Substitutions in an antibody Fv against a Helicobacter HP0268 domain-containing protein

The target is an HP0268 domain-containing protein from Helicobacter: MDIKLAREHINQKPVKIAIKKLEEMLEAKKTDIFYCDKENSHKEITNLIEYFAKKGKHAYCREVRYGLDEGDYMYEIHIM

The starting Fv, with heavy (HC) and light (LC) chains each numbered sequentially: VH: EVQLQESGPSLVKPSQTLSLTCSVTGDSELQGKDNWIRKFPGNKLEYMGYINYFGSTNYNPSLESRISITRDTSKNQYYLQLNSVTTEDTATYFCARTYLATLITYWGQGTTLTVSS VL: QAVVTQESALTTSPGETVTLTCRSSTGAVTTSHHANWVQEKPDHLFTGLIGGTSNRAPGVPARFSGSLIGDKAALTITGAQTEDEAIYFCALWYSNLWVFGGGTKLTVL

In silico complex, binder last:
């Protein structure tokens, strides 16, 4: 089950990663905030939230803007 | 609060390798770029390169033959190596970390390196 | 090689609005350049203010705003304060490299 991490630059494609691998990276770096690309569907974001819920964690999601254009947003995910 | 601290020697001889460490604390975000930037005498800034959260690197082409940026995620550290230094490499060296993908927000205090015989 | 050009110095007064500009030698500055504005205070105290043209970093006061004006990136300080006296650098992204401008010394009298 995959998720698209936020693109690093406007002209790049988002990086797709397995949620299990993402979890391993979060644990290794001891971090609890990450950013998902705008191209993730509602279903993909819901799957991400449910993945962490099955592990007893709450994934809080909000849109954050980072530029002037309507499409200059991403999803900020905070795992609690 | 994200804090960055550079460490390493203050003096290196010509033709040797400069090695610096950036220690990061208070960072709760996975993504971002871990950057090295230097400020020359005369107040000119030069971007040197980055390593990202996957371990991929990108270097200023003018330095590409001499530069290496590496990391140790378990220590929350990343490193600069610059080979074959000359007096023109005398500068204050900063580590800096992005907020979101494109904001160079968090800077270390800088460490001054002199290249001299 | 791209060259990023800024005013060398500007003077303003407390309460005034001042705009700093950032020009690219390669043509118009666009959102793809992800313009950054970084403040330097003594001694080597660097703080990122704006990136992605207009996105304020956490904790940056609302009086700082970023935009594109004509062919340039711009940093506007609306209601300048004495503590805003600093050197301001812009940086532009060129596909794979940040290039810094020469910095603008802002004096607030």
């Amino acid at each position: 089950m995959d998720i698209k991490l936020a693109r690093e630059h406007i002209n790049q494609k988002p990086v797709k990663i397995a949620i299990k691998k993402l979890e391993e990276m979060l644990e290794a770096k001891k971090t609890d905030i990450f950013y998902c690309d705008k191209e993730n569907s509602h279903k993909e974001i819901t799957n991400l939230i449910e993945y962490f819920a099955k592990k007893g964690k709450h994934a809080y999601c909000r849109e954050v803007r980072y530029g002037l254009d309507e499409g200059d947003y991403m999803y900020e995910i905070h795992i609690m | 609060e994200v804090q960055l601290q550079e460490s390493g020697p203050s003096l290196v001889k010509p033709s040797q390798t400069l090695s610096l460490t950036c220690s990061v604390t208070g960072d709760s975000e996975l993504q971002g770029k871990d950057n090295w930037i230097r400020k020359f005498p005369g107040n000119k800034l030069e971007y040197m390169g980055y390593i990202n959260y996957f371990g991929s690197t990108n270097y200023n082409p003018s330095l590409e033959s001499r530069i290496s940026i590496t990391r140790d995620t378990s220590k929350n550290q990343y490193y600069l190596q610059l080979n074959s230094v000359t007096t023109e490499d005398t500068a204050t060296y900063f580590c800096a970390r992005t907020y979101l993908a494109t904001l160079i927000t968090y800077w270390g205090q800088g460490t001054t390196l002199t290249v001299s015989s | 090689q791209a060259v990023v050009t800024q005013e060398s110095a500007l003077t303003t007064s407390p309460g005034e609005t001042v705009t700093l500009t950032c020009r690219s030698s390669t043509g118009a500055v666009t959102t793809s350049h992800h313009a950054n504005w970084v403040q330097e205070k003594p001694d080597h105290l660097f703080t990122g203010l704006i990136g992605g043209t207009s996105n304020r970093a956490p904790g940056v006061p609302a009086r700082f705003s970023g935009s594109l004006i004509g062919d340039k990136a711009a940093l506007t300080i609306t209601g300048a304060q004495t503590e805003d006296e600093a050197i301001y650098f812009c940086a532009l992204w060129y596909s794979n490299l940040w290039v810094f401008g020469g910095g603008t010394k802002l004096t607030v009298l």

Every structure and outcome here is a model's prediction, and none comes from an experiment.

Do HC Asn52 to Arg and HC Leu100 to Lys reduce affinity relative to the parent sequence, the best design so far?

Prediction: Yes, sharply, so the starting Fv remains the parent. There, HC Asn52 hydrogen-bonds to target Glu8 and HC Leu100 rests against target Tyr35. Arginine could pair with glutamate but may be too long here, and lysine puts a charge beside an aromatic ring. The design cannot be placed reliably on the target, so both explanations are tentative.

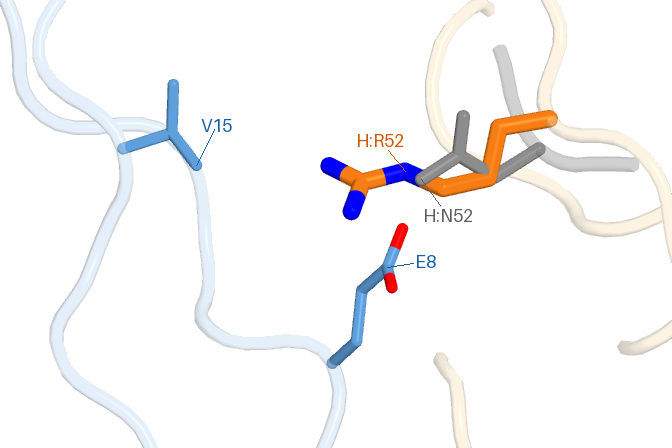
HC Asn52 to Arg overlaid on the parent's pose, with the old side chain gray, the new one orange, and target Glu8 and Val15 blue. Throughout, dashed lines are the polar contacts of just the one model drawn; the text counts only contacts that most of the models share.

Could you say whether HC Arg97 to Ser, LC Ser32 to Gly and LC Ser54 to Trp together favor binding?

Prediction: No, they are strongly unfavorable. In the parent, HC Arg97 sits near the like-charged target Lys29, LC Ser32 grazes target Asn11, and LC Ser54 meets target Leu68. Any relief from charge repulsion may be outweighed by tryptophan's bulk or altered loop shapes, but no dependable complex emerges to show this.

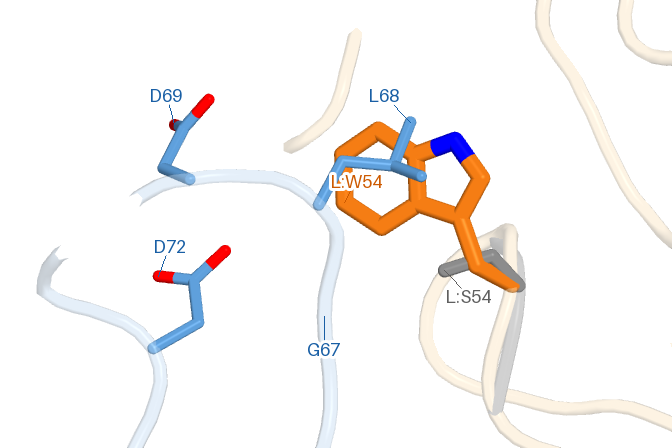
LC Ser54 to Trp overlaid on the parent's pose, with target Gly67, Leu68, Asp69 and Asp72.

With HC Leu30 to Met, LC Ser54 to Thr and LC Asn55 to Phe, does the Fv bind more tightly or more loosely?

Prediction: Far more loosely. In the parent, HC Leu30 of CDR-H1 nestles against target Met25, Leu26 and Phe34, while its backbone hydrogen-bonds to target Lys29 and Ile33. The two LC residues contact target Leu68 and Tyr66. Flexible methionine may fill the hydrophobic patch less snugly than leucine, though the new binding mode is uncertain.

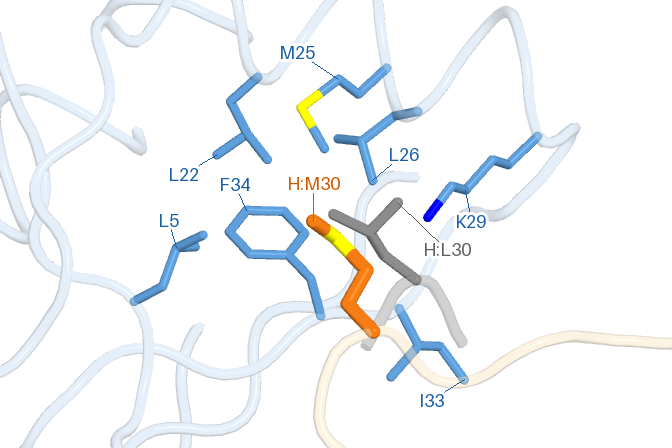
HC Leu30 to Met, with target Met25, Leu26, Lys29, Ile33 and Phe34.

How does a design with HC Glu29 to Asp, HC Phe54 to Lys and LC Trp93 to Gln stack up against the parent sequence?

Prediction: Far behind it, with no trustworthy placement. The parent's HC Glu29 hydrogen-bonds to target Tyr35, which the shorter aspartate may not reach. HC Phe54 covers target Leu5, Val15, Ile17 and Met25, an unpromising surface for a charge. LC Trp93 lies against target His9 and hydrogen-bonds to it, and glutamine lacks its broad ring.

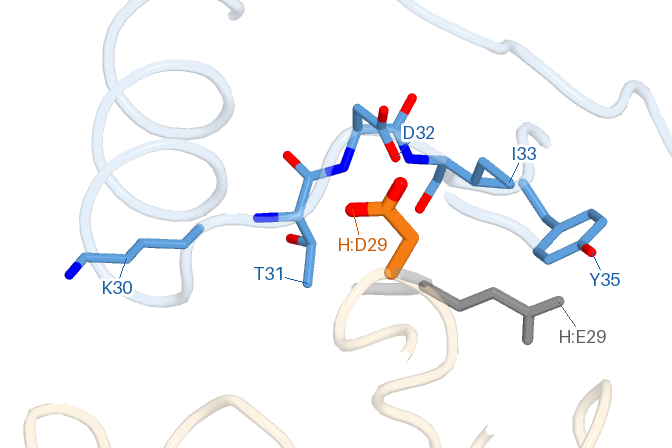
HC Glu29 to Asp overlaid on the parent's pose, with target Asp32, Ile33 and Tyr35.

Do HC Lys33 to Ser, HC Leu100 to Gly and HC Ala101 to Pro make the binder stickier?

Prediction: No, less sticky. HC Ser33 keeps the hydrogen bond to target His9 but drops the contact with Glu8. HC Gly100 gives up target Tyr35, and HC Pro101 meets target His9, Ile10 and Tyr66 in place of Glu8. The Fv shifts, gaining hydrogen bonds to target Ala6 and Glu8 while losing those from HC Ser28 and Glu29. The new contacts apparently do not repay the losses.

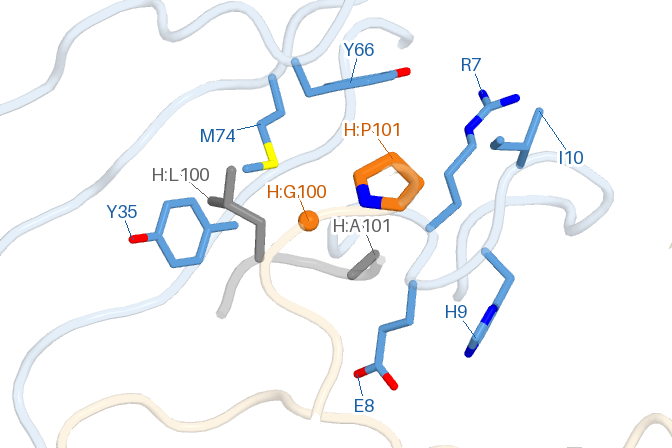
HC Ala101 to Pro and HC Leu100 to Gly, with target Glu8, His9, Ile10, Tyr35 and Tyr66.

Would ordering HC Asp27 to Glu, HC Lys33 to Tyr and LC Asn55 to Phe give a better binder?

Prediction: No, a much worse one. HC Glu27 keeps aspartate's charge but loses its salt bridge to target Lys29, suggesting that length matters. HC Tyr33 hydrogen-bonds to target Glu8 and lets go of His9, while LC Phe55 still touches target Tyr66. HC Ser28 also loses its backbone pairing with the target, and HC Glu29 its hydrogen bond to target Tyr35.

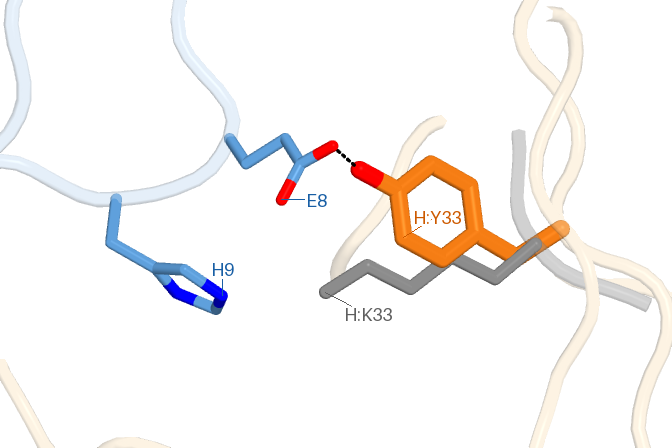
HC Lys33 to Tyr, with target Glu8 and His9.

Do HC Leu30 to Tyr, HC Ala101 to Tyr and LC Thr31 to Ala reduce affinity?

Prediction: Yes, greatly. One large ring replaces the leucine against target Met25, Leu26 and Phe34, and another replaces a small alanine beside target Glu8. The parent's LC Thr31 only brushes target Ile10 and Asp69. Crowding is a plausible cause, but the modelled complex is too uncertain to confirm it.

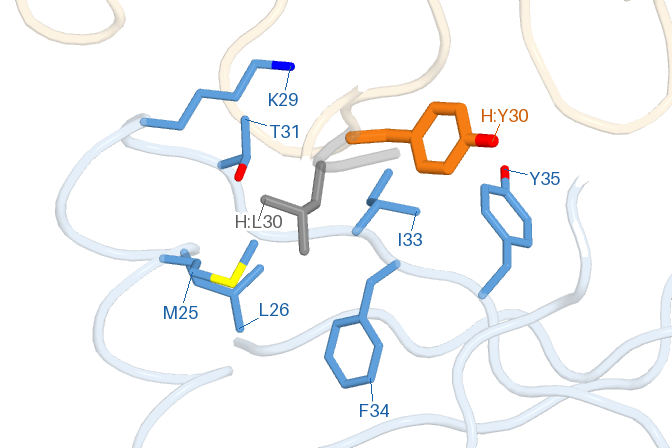
HC Leu30 to Tyr overlaid on the parent's pose, with target Met25, Leu26 and Phe34.

Is HC Leu30 to Trp with LC Ser54 to Thr a favorable change for binding?

Prediction: No, highly unfavorable, and the Fv finds no convincing position. Tryptophan is hydrophobic but may be the wrong shape for leucine's place against target Met25 and Leu26. Threonine adds only a methyl group near target Leu68, yet it also appears in an earlier losing design and cannot be cleared.

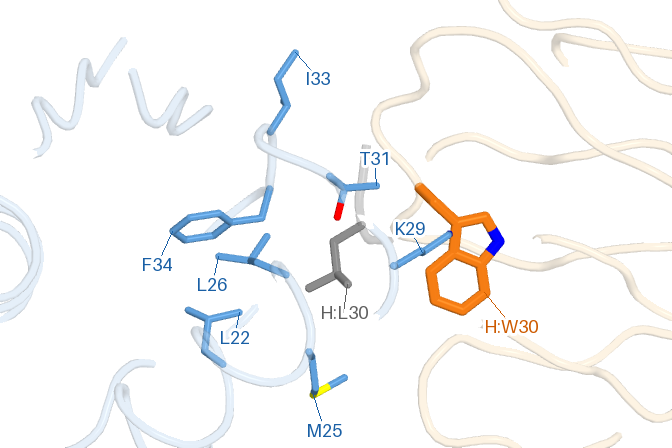
HC Leu30 to Trp overlaid on the parent's pose, with target Leu22, Met25, Leu26 and Phe34.

Does a design with HC Phe54 to Asn, HC Arg97 to Gly and HC Leu100 to Pro bind more tightly or more loosely than the parent sequence?

Prediction: Much more loosely. It removes the ring lying on the hydrophobic surface around target Val15, the charge near target Lys29 and the leucine on target Tyr35. Glycine frees a backbone and proline constrains it, so together they may reshape CDR-H3. The new contacts are unresolved.

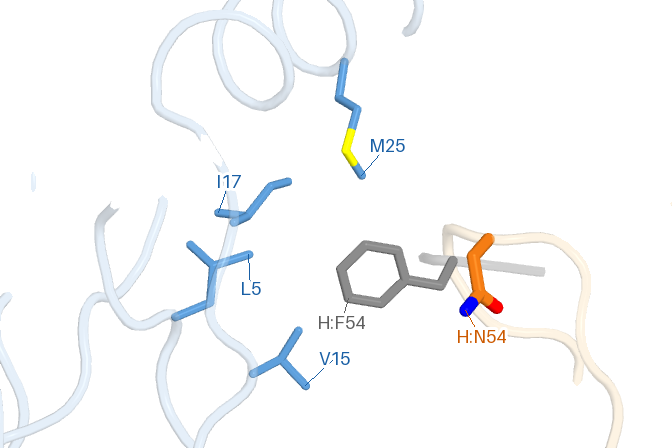
HC Phe54 to Asn overlaid on the parent's pose, with target Leu5, Val15, Ile17 and Met25.

How do HC Lys33 to Asp, HC Tyr99 to Trp and LC Ser54 to Ala stack up against the parent sequence?

Prediction: Far behind it. HC Lys33 lies against target Glu8 and hydrogen-bonds to His9, so aspartate there probably sets acid against acid. HC Tyr99 only skims target Tyr35, and LC Ser54 contacts target Leu68. Without a reliable structure, repulsion remains an inference.

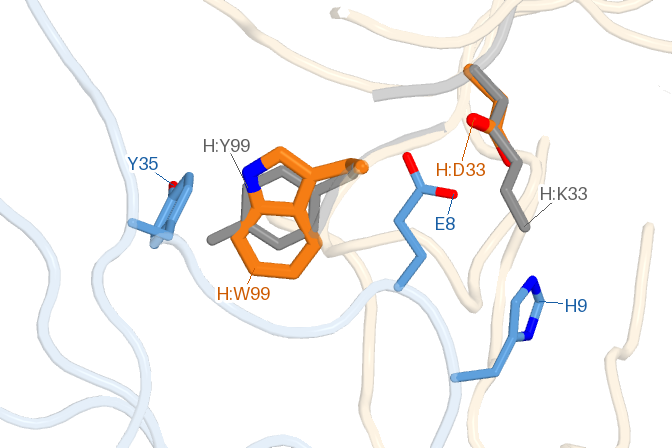
HC Lys33 to Asp and HC Tyr99 to Trp overlaid on the parent's pose, with target Glu8, His9 and Tyr35.

Do HC Phe54 to Gln, HC Leu103 to Lys and LC Ser95 to Asn make the binder stickier?

Prediction: Yes, stickier, and this design becomes the parent sequence. LC Asn95 in CDR-L3 hydrogen-bonds to target Asn11, perhaps because its amide reaches farther than serine, which has no lasting contact. HC position 103 has no stable partner before or after. HC Gln54 surrenders phenylalanine's hydrophobic contacts and merely grazes target Val15. The ring is therefore dispensable in this combination, and its absence alone may not explain the earlier losses.

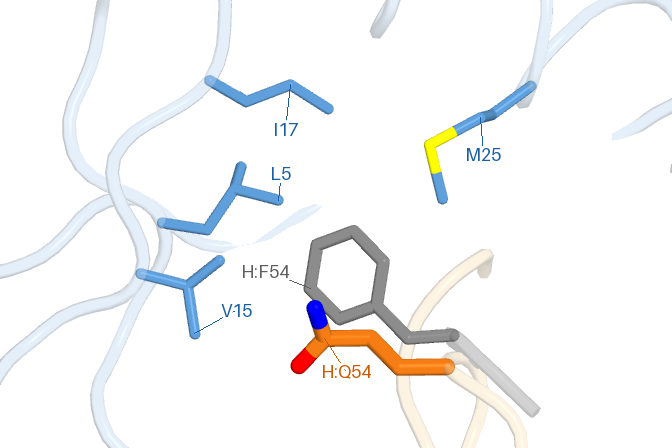
HC Phe54 to Gln, with target Leu5, Val15, Ile17 and Met25.

Would ordering HC Gly32 to Tyr and LC Trp98 to Tyr give a better binder than the new parent?

Prediction: Yes, a better binder, and both substitutions are kept. HC Tyr32 lightly touches target Glu8 and Lys29, where glycine makes no lasting contact, and neither residue at LC position 98 engages the target. HC Leu100 gains contact with target Glu8, but HC Ser28 loses its backbone pairing and HC Glu29 leaves target Ile33. These contacts do not clearly explain the gain.

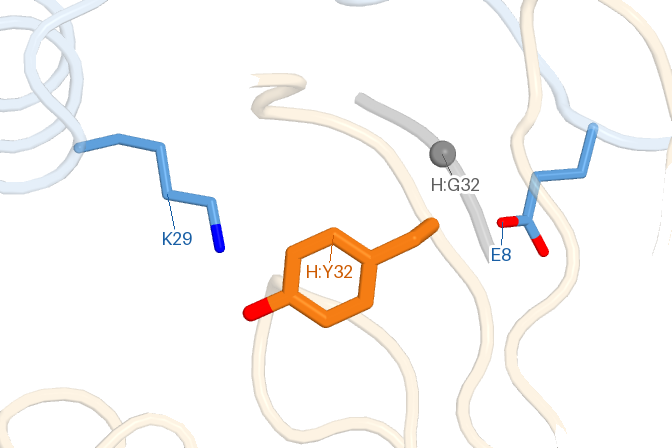
HC Gly32 to Tyr, with target Glu8 and Lys29.

Do HC Thr98 to Ser, HC Ile104 to Ala and LC His34 to Ser reduce affinity?

Prediction: No, they raise it, and all three join the parent sequence. LC His34 in CDR-L1 simply leans on target His9, whereas serine hydrogen-bonds to it. HC Lys33 also picks up packing against target Glu8. A small hydroxyl may suit this spot better than another ring. The two CDR-H3 positions make no persistent target contact in either form, but could contribute through loop shape.

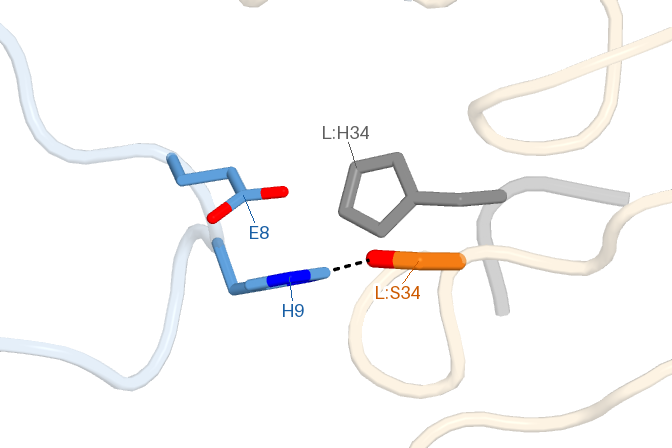
LC His34 to Ser, with target Glu8 and His9.

Could you say whether HC Leu30 to Ile with HC Tyr32 to Glu is a favorable change?

Prediction: No, very unfavorable, with no well-defined complex. Isoleucine branches closer to the backbone than leucine and may sit poorly against target Met25 and Leu26. Glutamate replaces a tyrosine that just reaches target Lys29, and might be repelled by nearby target Glu8. Either substitution could be responsible.

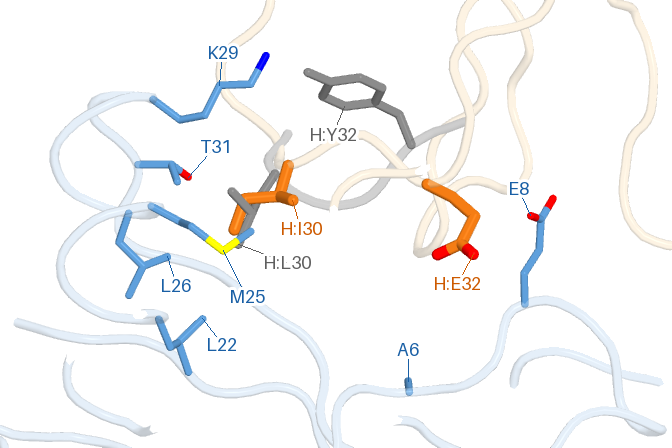
HC Leu30 to Ile and HC Tyr32 to Glu, with target Glu8, Met25, Leu26 and Lys29.

With HC Leu100 to Phe and HC Ala101 to Lys, does the Fv bind more tightly or more loosely?

Prediction: Neither; it binds about as well, and the parent sequence stays. HC Leu100 contacts target Ala6, Glu8, Tyr35 and Met74, while phenylalanine meets Arg7 and Glu8. HC Lys101 keeps alanine's contact with target Tyr35 and adds a salt bridge to target Glu76. The new charge pair may offset the lost hydrophobic packing.

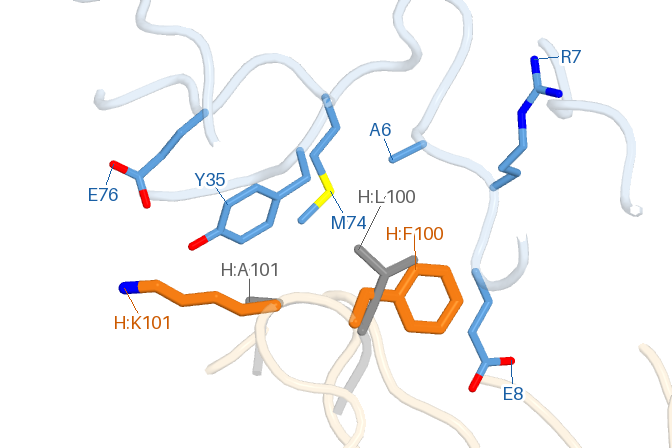
HC Leu100 to Phe and HC Ala101 to Lys, with target Arg7, Glu8, Tyr35, Met74 and Glu76.

How does HC Leu30 to Lys with HC Gln31 to Ser stack up against the parent sequence?

Prediction: Far behind it. HC Lys30 leaves target Met25 and Leu26 for salt bridges with target Glu27 and Asp32 and a backbone bond to Ile33. HC Ser31 preserves glutamine's contacts with target Tyr35. Meanwhile, target Lys29 loses its salt bridge to HC Asp27 and its hydrogen bond to HC Asn76. The new charge pairs seem a poor trade for this hold on the target's helix.

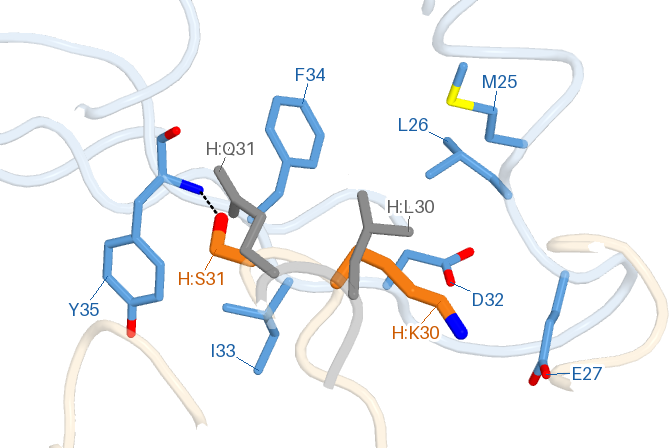
HC Leu30 to Lys and HC Gln31 to Ser, with target Met25, Leu26, Glu27, Asp32 and Tyr35.

Do HC Ser28 to Gln, HC Leu30 to Lys and LC Ser34 to Phe make the binder stickier?

Prediction: No, far less sticky. Lysine again replaces the leucine on target Met25 and Leu26, and phenylalanine lacks the hydroxyl that LC Ser34 offers target His9. HC Ser28 bonds to target Thr31 through its backbone, which glutamine could in principle also do. The design's placement is too doubtful to tell what survives.

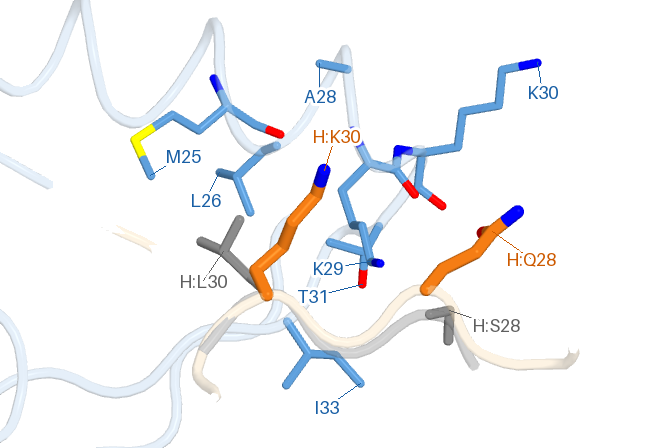
HC Leu30 to Lys and HC Ser28 to Gln overlaid on the parent's pose, with target Met25, Leu26 and Thr31.

Would ordering HC Tyr53 to Leu, LC Ser54 to Ile and LC Asn55 to Trp give a better binder?

Prediction: No, a worse one. HC Leu53 keeps tyrosine's contact with target Met25 but loses Leu5. LC Ile54 sits more fully against target Leu68, and LC Trp55 adds packing against target Tyr66 while keeping the hydrogen bond to its backbone. HC Lys103, however, loses the bond it makes in the parent to the backbone of target Glu8. Extra hydrophobic surface in CDR-L2 apparently does not cover these losses.

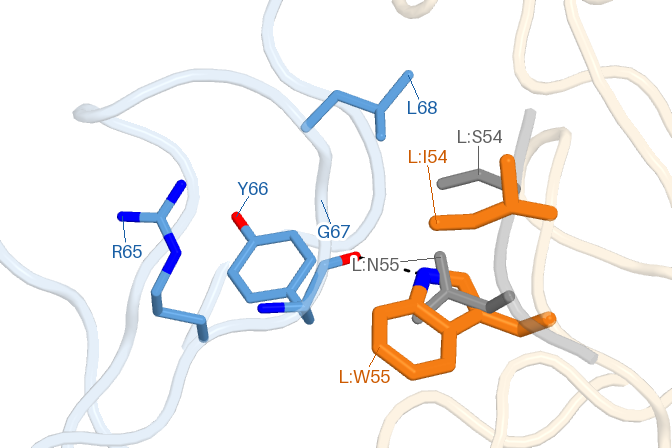
LC Asn55 to Trp and LC Ser54 to Ile, with target Arg65, Tyr66, Gly67 and Leu68.

The best design overall, predicted to bind far better than the start, combines HC Gly32 to Tyr, Phe54 to Gln, Thr98 to Ser, Leu103 to Lys and Ile104 to Ala with LC His34 to Ser, Ser95 to Asn and Trp98 to Tyr: VH: EVQLQESGPSLVKPSQTLSLTCSVTGDSELQYKDNWIRKFPGNKLEYMGYINYQGSTNYNPSLESRISITRDTSKNQYYLQLNSVTTEDTATYFCARSYLATKATYWGQGTTLTVSS VL: QAVVTQESALTTSPGETVTLTCRSSTGAVTTSHSANWVQEKPDHLFTGLIGGTSNRAPGVPARFSGSLIGDKAALTITGAQTEDEAIYFCALWYNNLYVFGGGTKLTVL

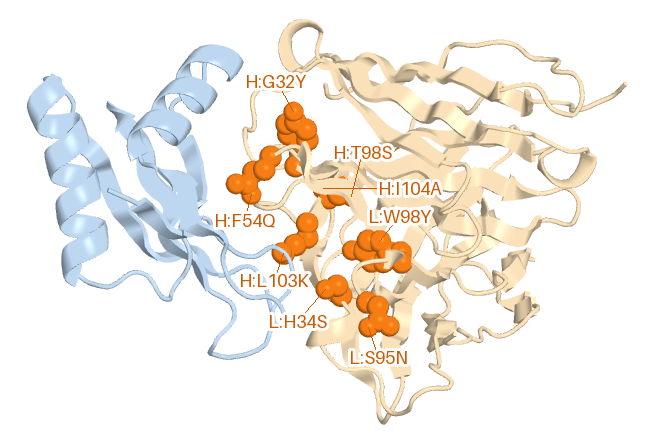
The final complex, with the target pale blue, the binder pale orange and side chains that differ from the start as orange spheres.

The predictions favor a hydrophobic hold on the target's helix, with HC Leu30 on target Met25 and Leu26 and HC Tyr53 on target Leu5 and Met25. Beside them, acidic HC Asp27 and polar HC Asn76 engage target Lys29. HC Gln31, Leu100 and Ala101 gather around target Tyr35, and a sizeable hydrophobic side chain seems preferred at HC position 100.

Along the target's loops, the predictions favor polar partners: positive HC Lys33 for target Glu8 and His9, HC Lys103 for the Glu8 backbone, and small LC Ser34 for His9, supported by the ring of LC Trp93. LC Thr31, Asn55 and Asn96 hydrogen-bond to target Asp69, Tyr66 and Gln12, respectively.

The predictions disfavor every design that replaces HC Leu30, Lys33 or Arg97, alters LC Ser54 or Asn55, or puts glycine or proline at HC position 100. Because the substitutions always come in groups, these are patterns across designs, and none isolates the effect of a single residue.